Student: The target is a bacterial inositol monophosphatase: MVIRAGDAAMQRFREGVIPDKKPDRSPVTAADREVERTIRDYVLSEYPHAEFFGEETGTHGNNPDLRFVVDPIDGTRAFVRGLPTWSVLLGIEAAGVPVVGIAYMPACGDFFSAVQGHGATHNGRRVRVSKVGPLADATVTHGCLQQFTESGLAAALVRLADTTDSARGFPDFDGYRQVLLGRSDAMVDPGVKPYDICAAAVLIREAGGRLTSIEGEETIYGGSAIASNGVIHDELVAALRATPQK

The starting design is a 68-residue minibinder: GNEELLRELREELEGFDPEDFSVEDEIIFFIRSLARLAKRMGGSPDVPVIIRAAQIIIDFFEEKLRRR

This is the structural model for those sequences.
């Protein structure tokens, strides 16, 4: 009774795809829709009252006690360009708290998992965030430039350059992957939906780090994220919150 | 009770070889198993039991990853 929906996504990745454009301009592929639909159908067939929140199909159900939060291909722009940094993301919230996180990057061969209280693993081995501090010594990954400007955070991007040792653009989950592997000390993501970061919230926390909105609130529903090694977190929140200068 | 649900999960896993699963199949199996377990608990799932079940399944599949 093993299902091989992920093999279809990898095959489409190797072959290349032309994305369908939604009215909201986000790229969508046939592989993205097929994986999400398969997952949704299995969840709802077993537990019809489960709340399911997926990128392609939206919210299903209304039971807040257990929520399956799915992004079947995170980084669809990377996927269609042939970049290997796309991922399958699964989070589980229980009573509003992220408690299970799985991130799988098929083209990179990276599998991350975390369960509340049990630590984070990468390919079956324990991982922990870095211990670098202060912020001036930190390497930081950041999200899409367009999202910084659209969110009114262009000055915050400049402050990353002014307050850190190095800041680099890393797409989607790949920026969080680098934090989990201790290669980056934080990821700053100015525009996210819950399905982009539910898994990361559990993974980062169980790896010894912190994840908040850019405003410092511990939530996946704040529209933004900072994931860090914890050491630099408050300093980074403060740096990004500072009033923009012209 | 809930210990019976976890025992049944362990017994189900004994019928499988983790090497027969792709990673994608592991994710699907994981989701289905937790959804099924939640259904058996009724409308208000016992979060500690869900957490334990998740760890049981992850441990089963991750053994092959530790071998490299």
């Amino acid at each position: 009774m093993v299902i091989r929906a992920g093999d279809a996504a990898m095959q489409r990745f190797r072959e290349g795809v032309i994305p369908d454009k939604k009215p909201d301009r986000s790229p969508v592929t046939a592989a993205d829709r097929e994986v999400e639909r398969t997952i949704r159908d299995y969840v709802l067939s077993e537990y019809p009252h489960a709340e399911f929140f997926g990128e392609e199909t939206g919210t299903h159900g209304n039971n807040p006690d257990l929520r399956f939060v799915v992004d079947p291909i995170d980084g669809t722009r990377a996927f269609v360009r042939g970049l290997p940094t796309w991922s399958v993301l699964l989070g589980i919230e229980a009573a509003g708290v992220p408690v299970v996180g799985i991130a799988y990057m098929p083209a990179c061969g990276d599998f991350f998992s975390a369960v509340q209280g049990h630590g984070a693993t990468h390919n079956g081995r324990r991982v922990r965030v870095s211990k670098v501090g202060p912020l001036a010594d930190a390497t930081v990954t950041h999200g899409c430039l367009q999202q910084f400007t659209e969110s009114g955070l262009a000055a915050a991007l400049v402050r990353l350059a002014d307050t850190t040792d190095s800041a680099r653009g890393f797409p989607d989950f790949d920026g969080y992957r680098q934090v989990l592997l201790g290669r980056s000390d934080a990821m700053v993501d100015p525009g996210v939906k819950p399905y982009d970061i539910c898994a990361a919230a559990v993974l980062i926390r169980e790896a010894g780090g912190r994840l908040t909105s850019i405003e410092g609130e511990e939530t996946i529903y704040g529209g933004s994220a900072i994931a860090s090694n914890g050491v630099i977190h408050d300093e980074l929140v403060a740096a990004l919150r500072a009033t923009p200068q012209k | 009770g809930n210990e019976e649900l976890l025992r049944e999960l362990r017994e189900e896993l004994e019928g499988f070889d983790p090497e027969d699963f792709s990673v994608e199949d592991e994710i699907i199996f994981f989701i289905r198993s937790l959804a099924r377990l939640a259904k058996r608990m009724g409308g208000s799932p016992d979060v500690p039991v869900i957490i334990r079940a998740a760890q049981i399944i992850i441990d089963f599949f991750e053994e092959k990853l530790r071998r490299r």

How does it sit?

Tutor: Every structure and outcome here is computed, not measured. The binder's second helix lays Phe30 and Ile31 against hydrophobic target residues, including Ile39, Leu90 and Ile102. Its third helix runs past the target's Val99, Val115 and Ser113 to the loop at Gly124. This design is our first baseline.

Student: What does E24S+I27L do?

Tutor: That mutant is a far poorer predicted binder. In helix 2, Glu24 hydrogen-bonds to the target's Tyr104, whereas the shorter serine only grazes the loop near the target's N-terminus. Position 27 trades the target's Tyr104 and Phe111 for Leu90. Either change could be responsible, and neither is kept.

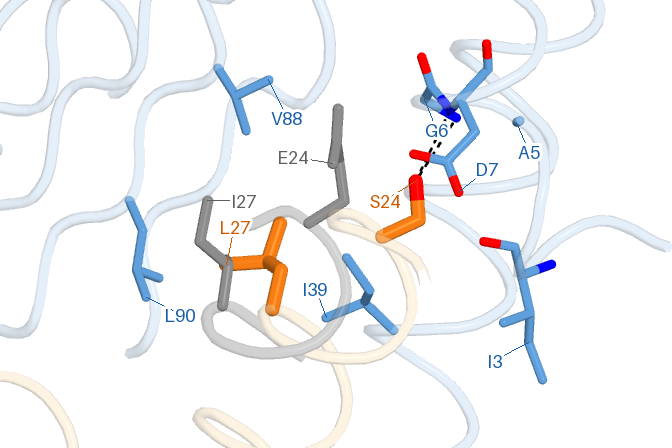
E24S+I27L near target Gly6, Asp7 and Leu90, with old side chains gray, new ones orange and target residues blue. In every panel, a dashed line is a polar contact in that particular model; some don't hold up in repeat predictions, and the text doesn't count them.

Student: And G43E+R68D?

Tutor: The pair is predicted to be harmless, with no real gain, so the baseline stands. Loop position 43 loses a backbone hydrogen bond to the target's Asn63, while the binder's Gly42 gains one to the target's Tyr47, perhaps compensating. Position 68 hardly engages the target either way.

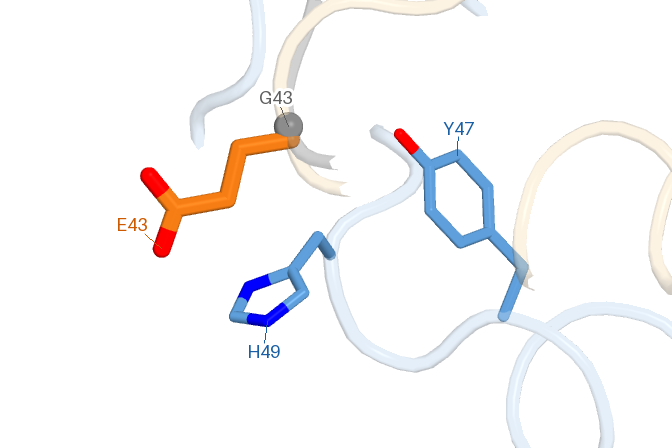
G43E beside target Tyr47 and His49.

Student: How about D25N+R36T?

Tutor: These helix 2 changes are predicted to be harmful. Asp25 rests against the target's Ile3 and Arg4, but Asn25 finds no lasting partner, possibly because the attraction to arginine is gone. Thr36 still reaches the target's Glu46 with a hydrogen bond, though it lacks Arg36's complementary charge.

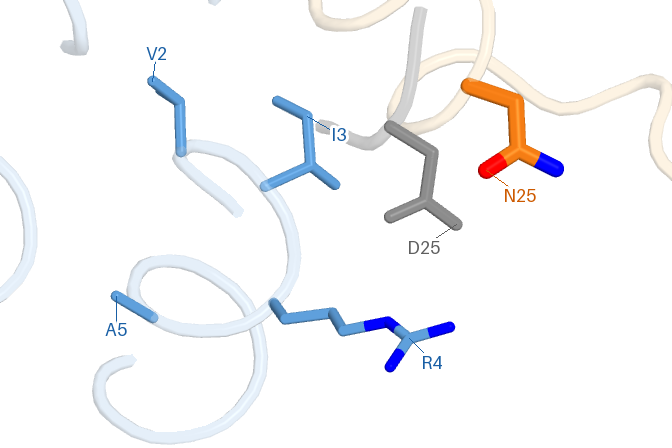
D25N with target Ile3 and Arg4.

Student: What happens with I31A+I51L?

Tutor: It is a better predicted binder and becomes the baseline. Ala31 leaves the target's Ile39, Val43 and Leu90 for Phe68, while Leu51 in helix 3 keeps the target's Val99 and Val115. The binder's Ile27 also changes partners, so the smaller alanine may let helix 2 settle differently, although neither change is tested alone.

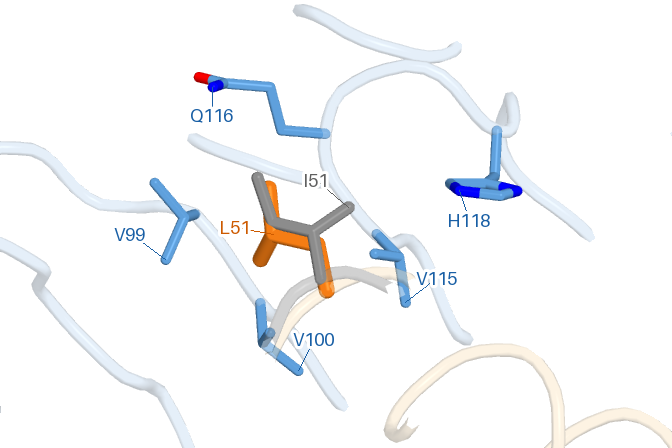
I51L among target Val99, Val115 and Gln116.

Student: What about F30A+K39R?

Tutor: This is predicted to be very harmful. Phe30 covers Leu90, Val100 and Ile102 on the target's strands, and alanine holds none of them. Arg39, farther along helix 2, adds a hydrogen bond to the backbone of the target's Glu46. The lost hydrophobic burial probably outweighs that.

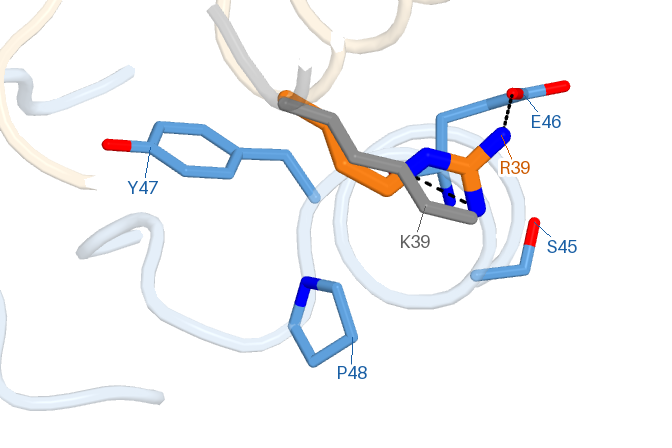
K39R next to target Glu46 and Tyr47.

Student: And F30M+E62S?

Tutor: The result is a poorer predicted binder. Of the ring's three target partners, flexible Met30 retains only Ile102. In helix 3, Ser62 gives up the glutamate's hydrogen bonds to the target's Ser113 and Thr121, along with its contact with Phe111. Thinner packing at either site could explain it.

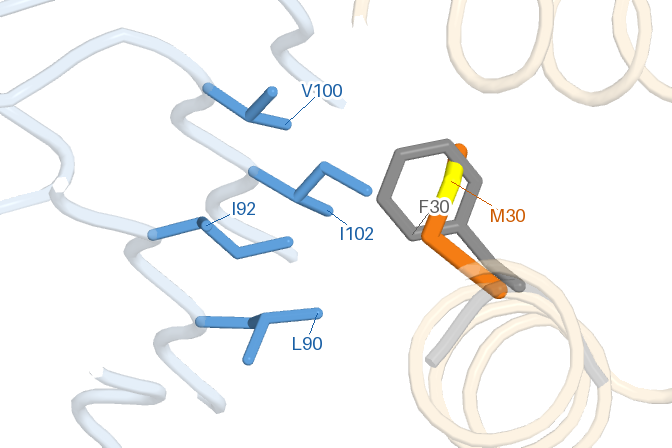
F30M facing target Leu90, Val100 and Ile102.

Student: How does I27L+L34I+E62T fare?

Tutor: Together they are predicted to be helpful, and all three carry forward. Position 27 moves from the target's Val88 and Leu90 to Ile102. In the same helix, Ile34 nestles against the target's Phe68 and Ile92, where leucine only brushes Ile92. Thr62 loses the glutamate's hydrogen bonds but, unlike serine, keeps the target's Phe111. Those bonds therefore seem dispensable, and closer hydrophobic fit may explain the gain.

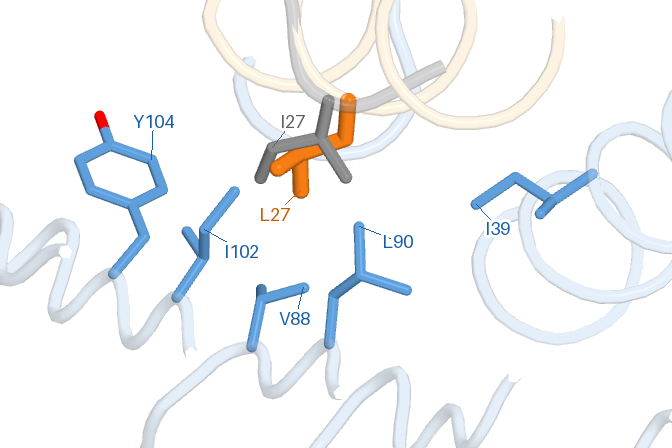
I27L with target Val88, Leu90 and Ile102.

Student: What does E24S+A35L give?

Tutor: A far poorer predicted binder. Ser24 keeps a hydrogen bond to the backbone of the target's Asp7 but lets go of Arg4 and Ala5. In helix 2, bulkier Leu35 meets the target's Phe68 instead of Val43. Both mutants containing Ser24 fare badly, which casts suspicion on it without isolating it.

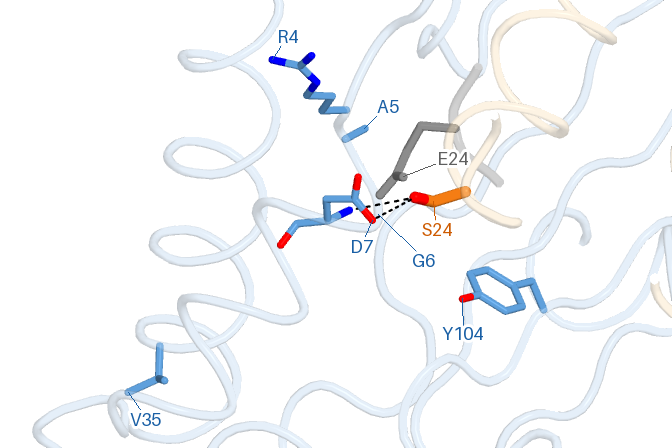
E24S beside target Arg4, Ala5, Gly6 and Asp7.

Student: And I28T+Q55W?

Tutor: The combination is predicted to be harmful. Ile28 in helix 2 spans Thr38, Ile39 and Tyr42 on a target helix, while the smaller, more polar threonine reaches only Tyr42. In helix 3, Trp55 keeps the target's His118 but loses Val115 despite its size.

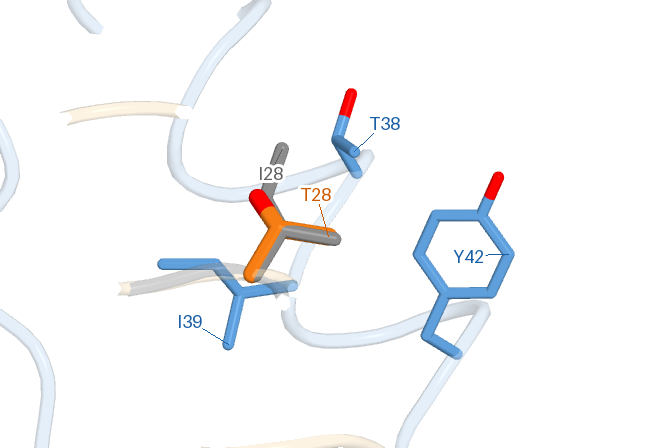
I28T against target Thr38, Ile39 and Tyr42.

Student: What of A31T+A35F+L51M?

Tutor: That mutant is a far poorer predicted binder. Its placement is too uncertain to describe new contacts. In the baseline, Ala31 and Ala35 face the target's Phe68 and Val43, and Leu51 lies by the target's Val115. Enlarging both alanines might crowd the interface, but that is conjecture.

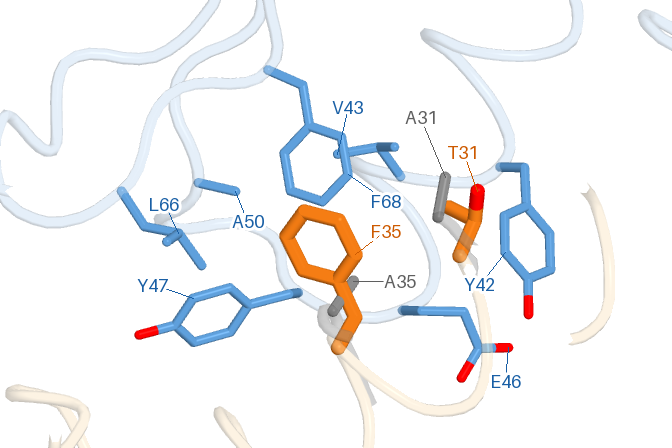
A31T+A35F with target Val43, Tyr47 and Phe68.

Student: How about A38M+L65R+R66K?

Tutor: These changes are predicted to be very harmful. Met38 in helix 2 reaches the target's Leu66 as well as Tyr47, but the end of helix 3 loses ground. Arg65 keeps the target's Phe111 and drops Asn123, and Lys66 loses the arginine's hydrogen bonds with the target's Gly124 and Arg125. Positive charge alone may be insufficient to hold that loop.

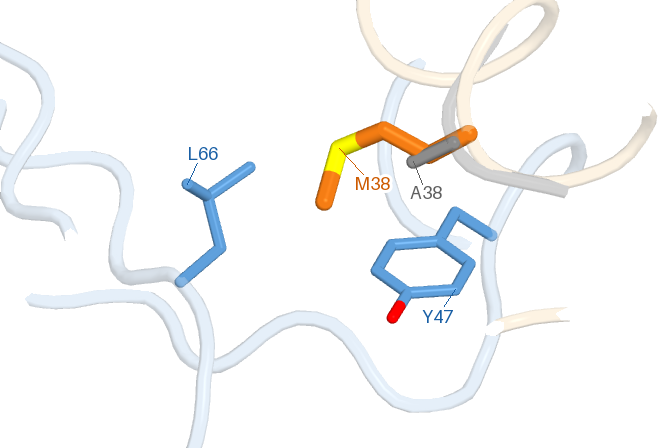
A38M near target Tyr47 and Leu66.

Student: What happens with E24D+A54V?

Tutor: It makes a much poorer predicted binder, and the binder shifts on the target. Asp24, one carbon shorter, leaves the target's Arg4 to Asp7 stretch for Val35. Val54 in helix 3 touches the target's Val100 in addition to Val115. Either shorter reach or added bulk could drive the shift.

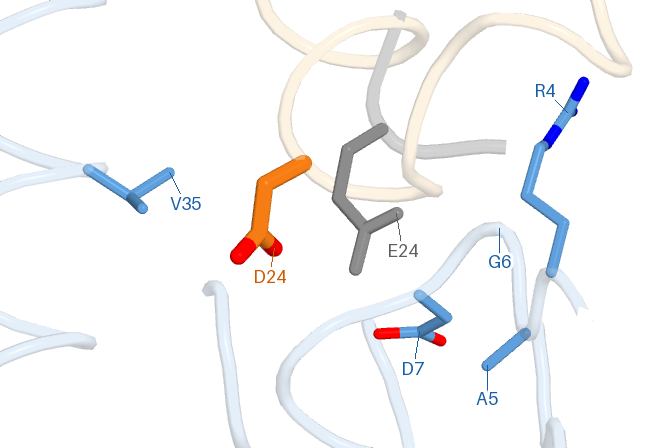
E24D with target Arg4, Asp7 and Val35.

Student: And E26Y+L51Q?

Tutor: That pair is predicted to be harmful. Tyr26 in helix 2, like the glutamate, only skims the target. Gln51 keeps the target's Val115 and hydrogen-bonds to Gln116, but loses Val99. A polar amide may suit this valine patch less well than leucine does.

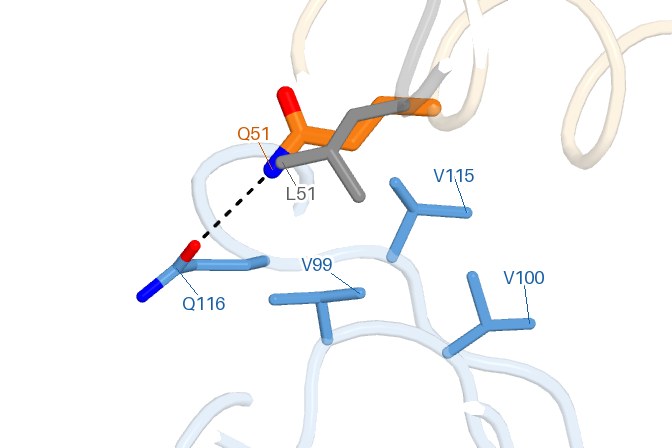
L51Q among target Val99, Val115 and Gln116.

Student: What does L51V+Q55L do?

Tutor: It yields a far poorer predicted binder. The shorter Val51 loses the target's Val99 and Gln116, keeping only Val115. Leu55 touches the target's Val115 and His118 just as glutamine does. Lost reach at 51 is a plausible cause, though removing the amide at 55 may matter too.

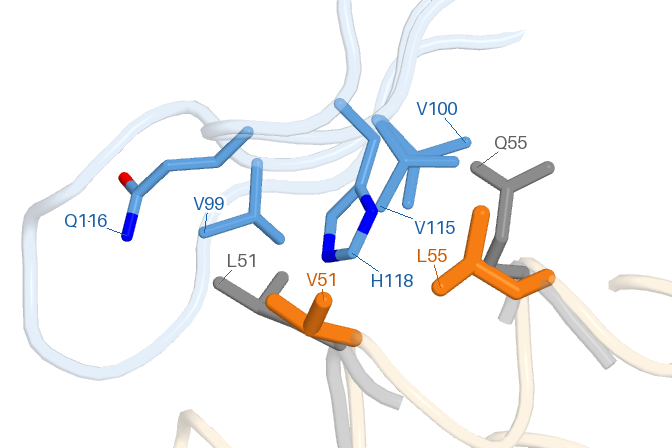
L51V+Q55L beside target Val99, Val115 and His118.

Student: How does F16L+V23G fare?

Tutor: This mutant is a better predicted binder and becomes the baseline. Loop position 16 makes no stable target contact before or after. At the start of helix 2, Gly23 gives up valine's packing against the target's Tyr104 and Phe111 and forms a backbone hydrogen bond to the target's Asp7. Glycine may let the backbone approach more closely, though an indirect effect of Leu16 remains possible.

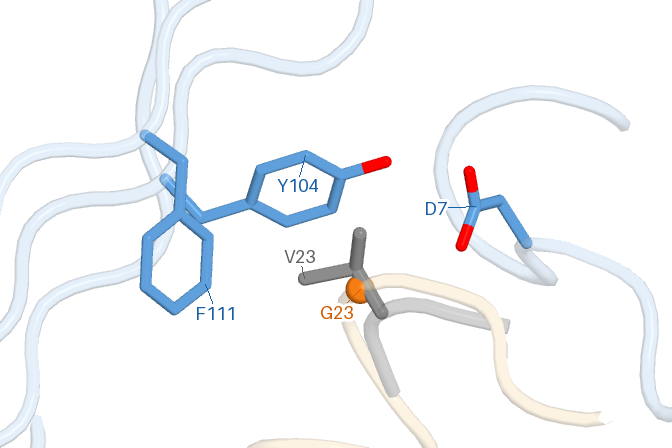
V23G with target Asp7, Tyr104 and Phe111.

Student: Which design is best overall?

Tutor: The one carrying F16L+V23G+I27L+I31A+L34I+I51L+E62T, a far better predicted binder than the start, with a confidently modelled interface: GNEELLRELREELEGLDPEDFSGEDELIFFARSIARLAKRMGGSPDVPVILRAAQIIIDFFTEKLRRR

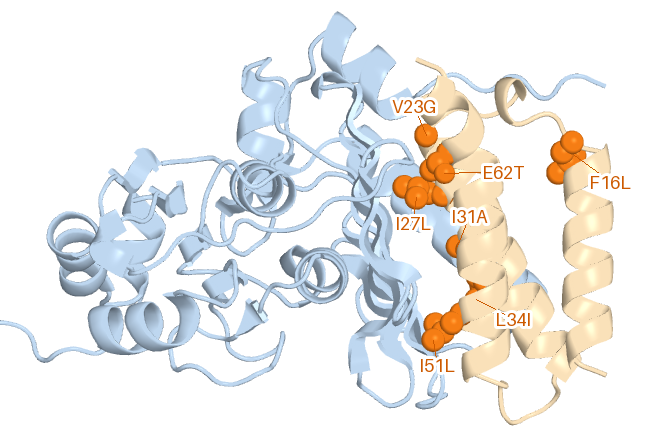
The whole final complex, with the target pale blue, the binder pale orange and side chains that differ from the start as orange spheres.

Student: So what does this target want from a binder?

Tutor: Because the changes come in groups, the preferences are inferred. The predictions favor a hydrophobic face on helix 2, with Leu27, aromatic Phe30 and Ile34 covering the target's Phe68, Leu90, Ile92 and Ile102, Ile28 against the target's helix around Tyr42, and small alanines at 31 and 35. On helix 3, they favor leucine at 51 to span the target's Val99 and Val115, with Gln55 alongside, and Thr62 and Leu65 on the target's Phe111.

Polar contacts border that core. The binder's Gly23 and Glu24 hydrogen-bond around the target's Asp7, despite the two nearby negative charges. Its Arg36 forms a salt bridge with the target's Glu46, and its Arg66 holds the backbone of the target's Gly124.

The predictions argue against shortening binder residues 24, 28 or 51, removing the ring at 30, enlarging 35, making 51 polar, neutralizing 25 and 36 together, or replacing Leu65 and Arg66.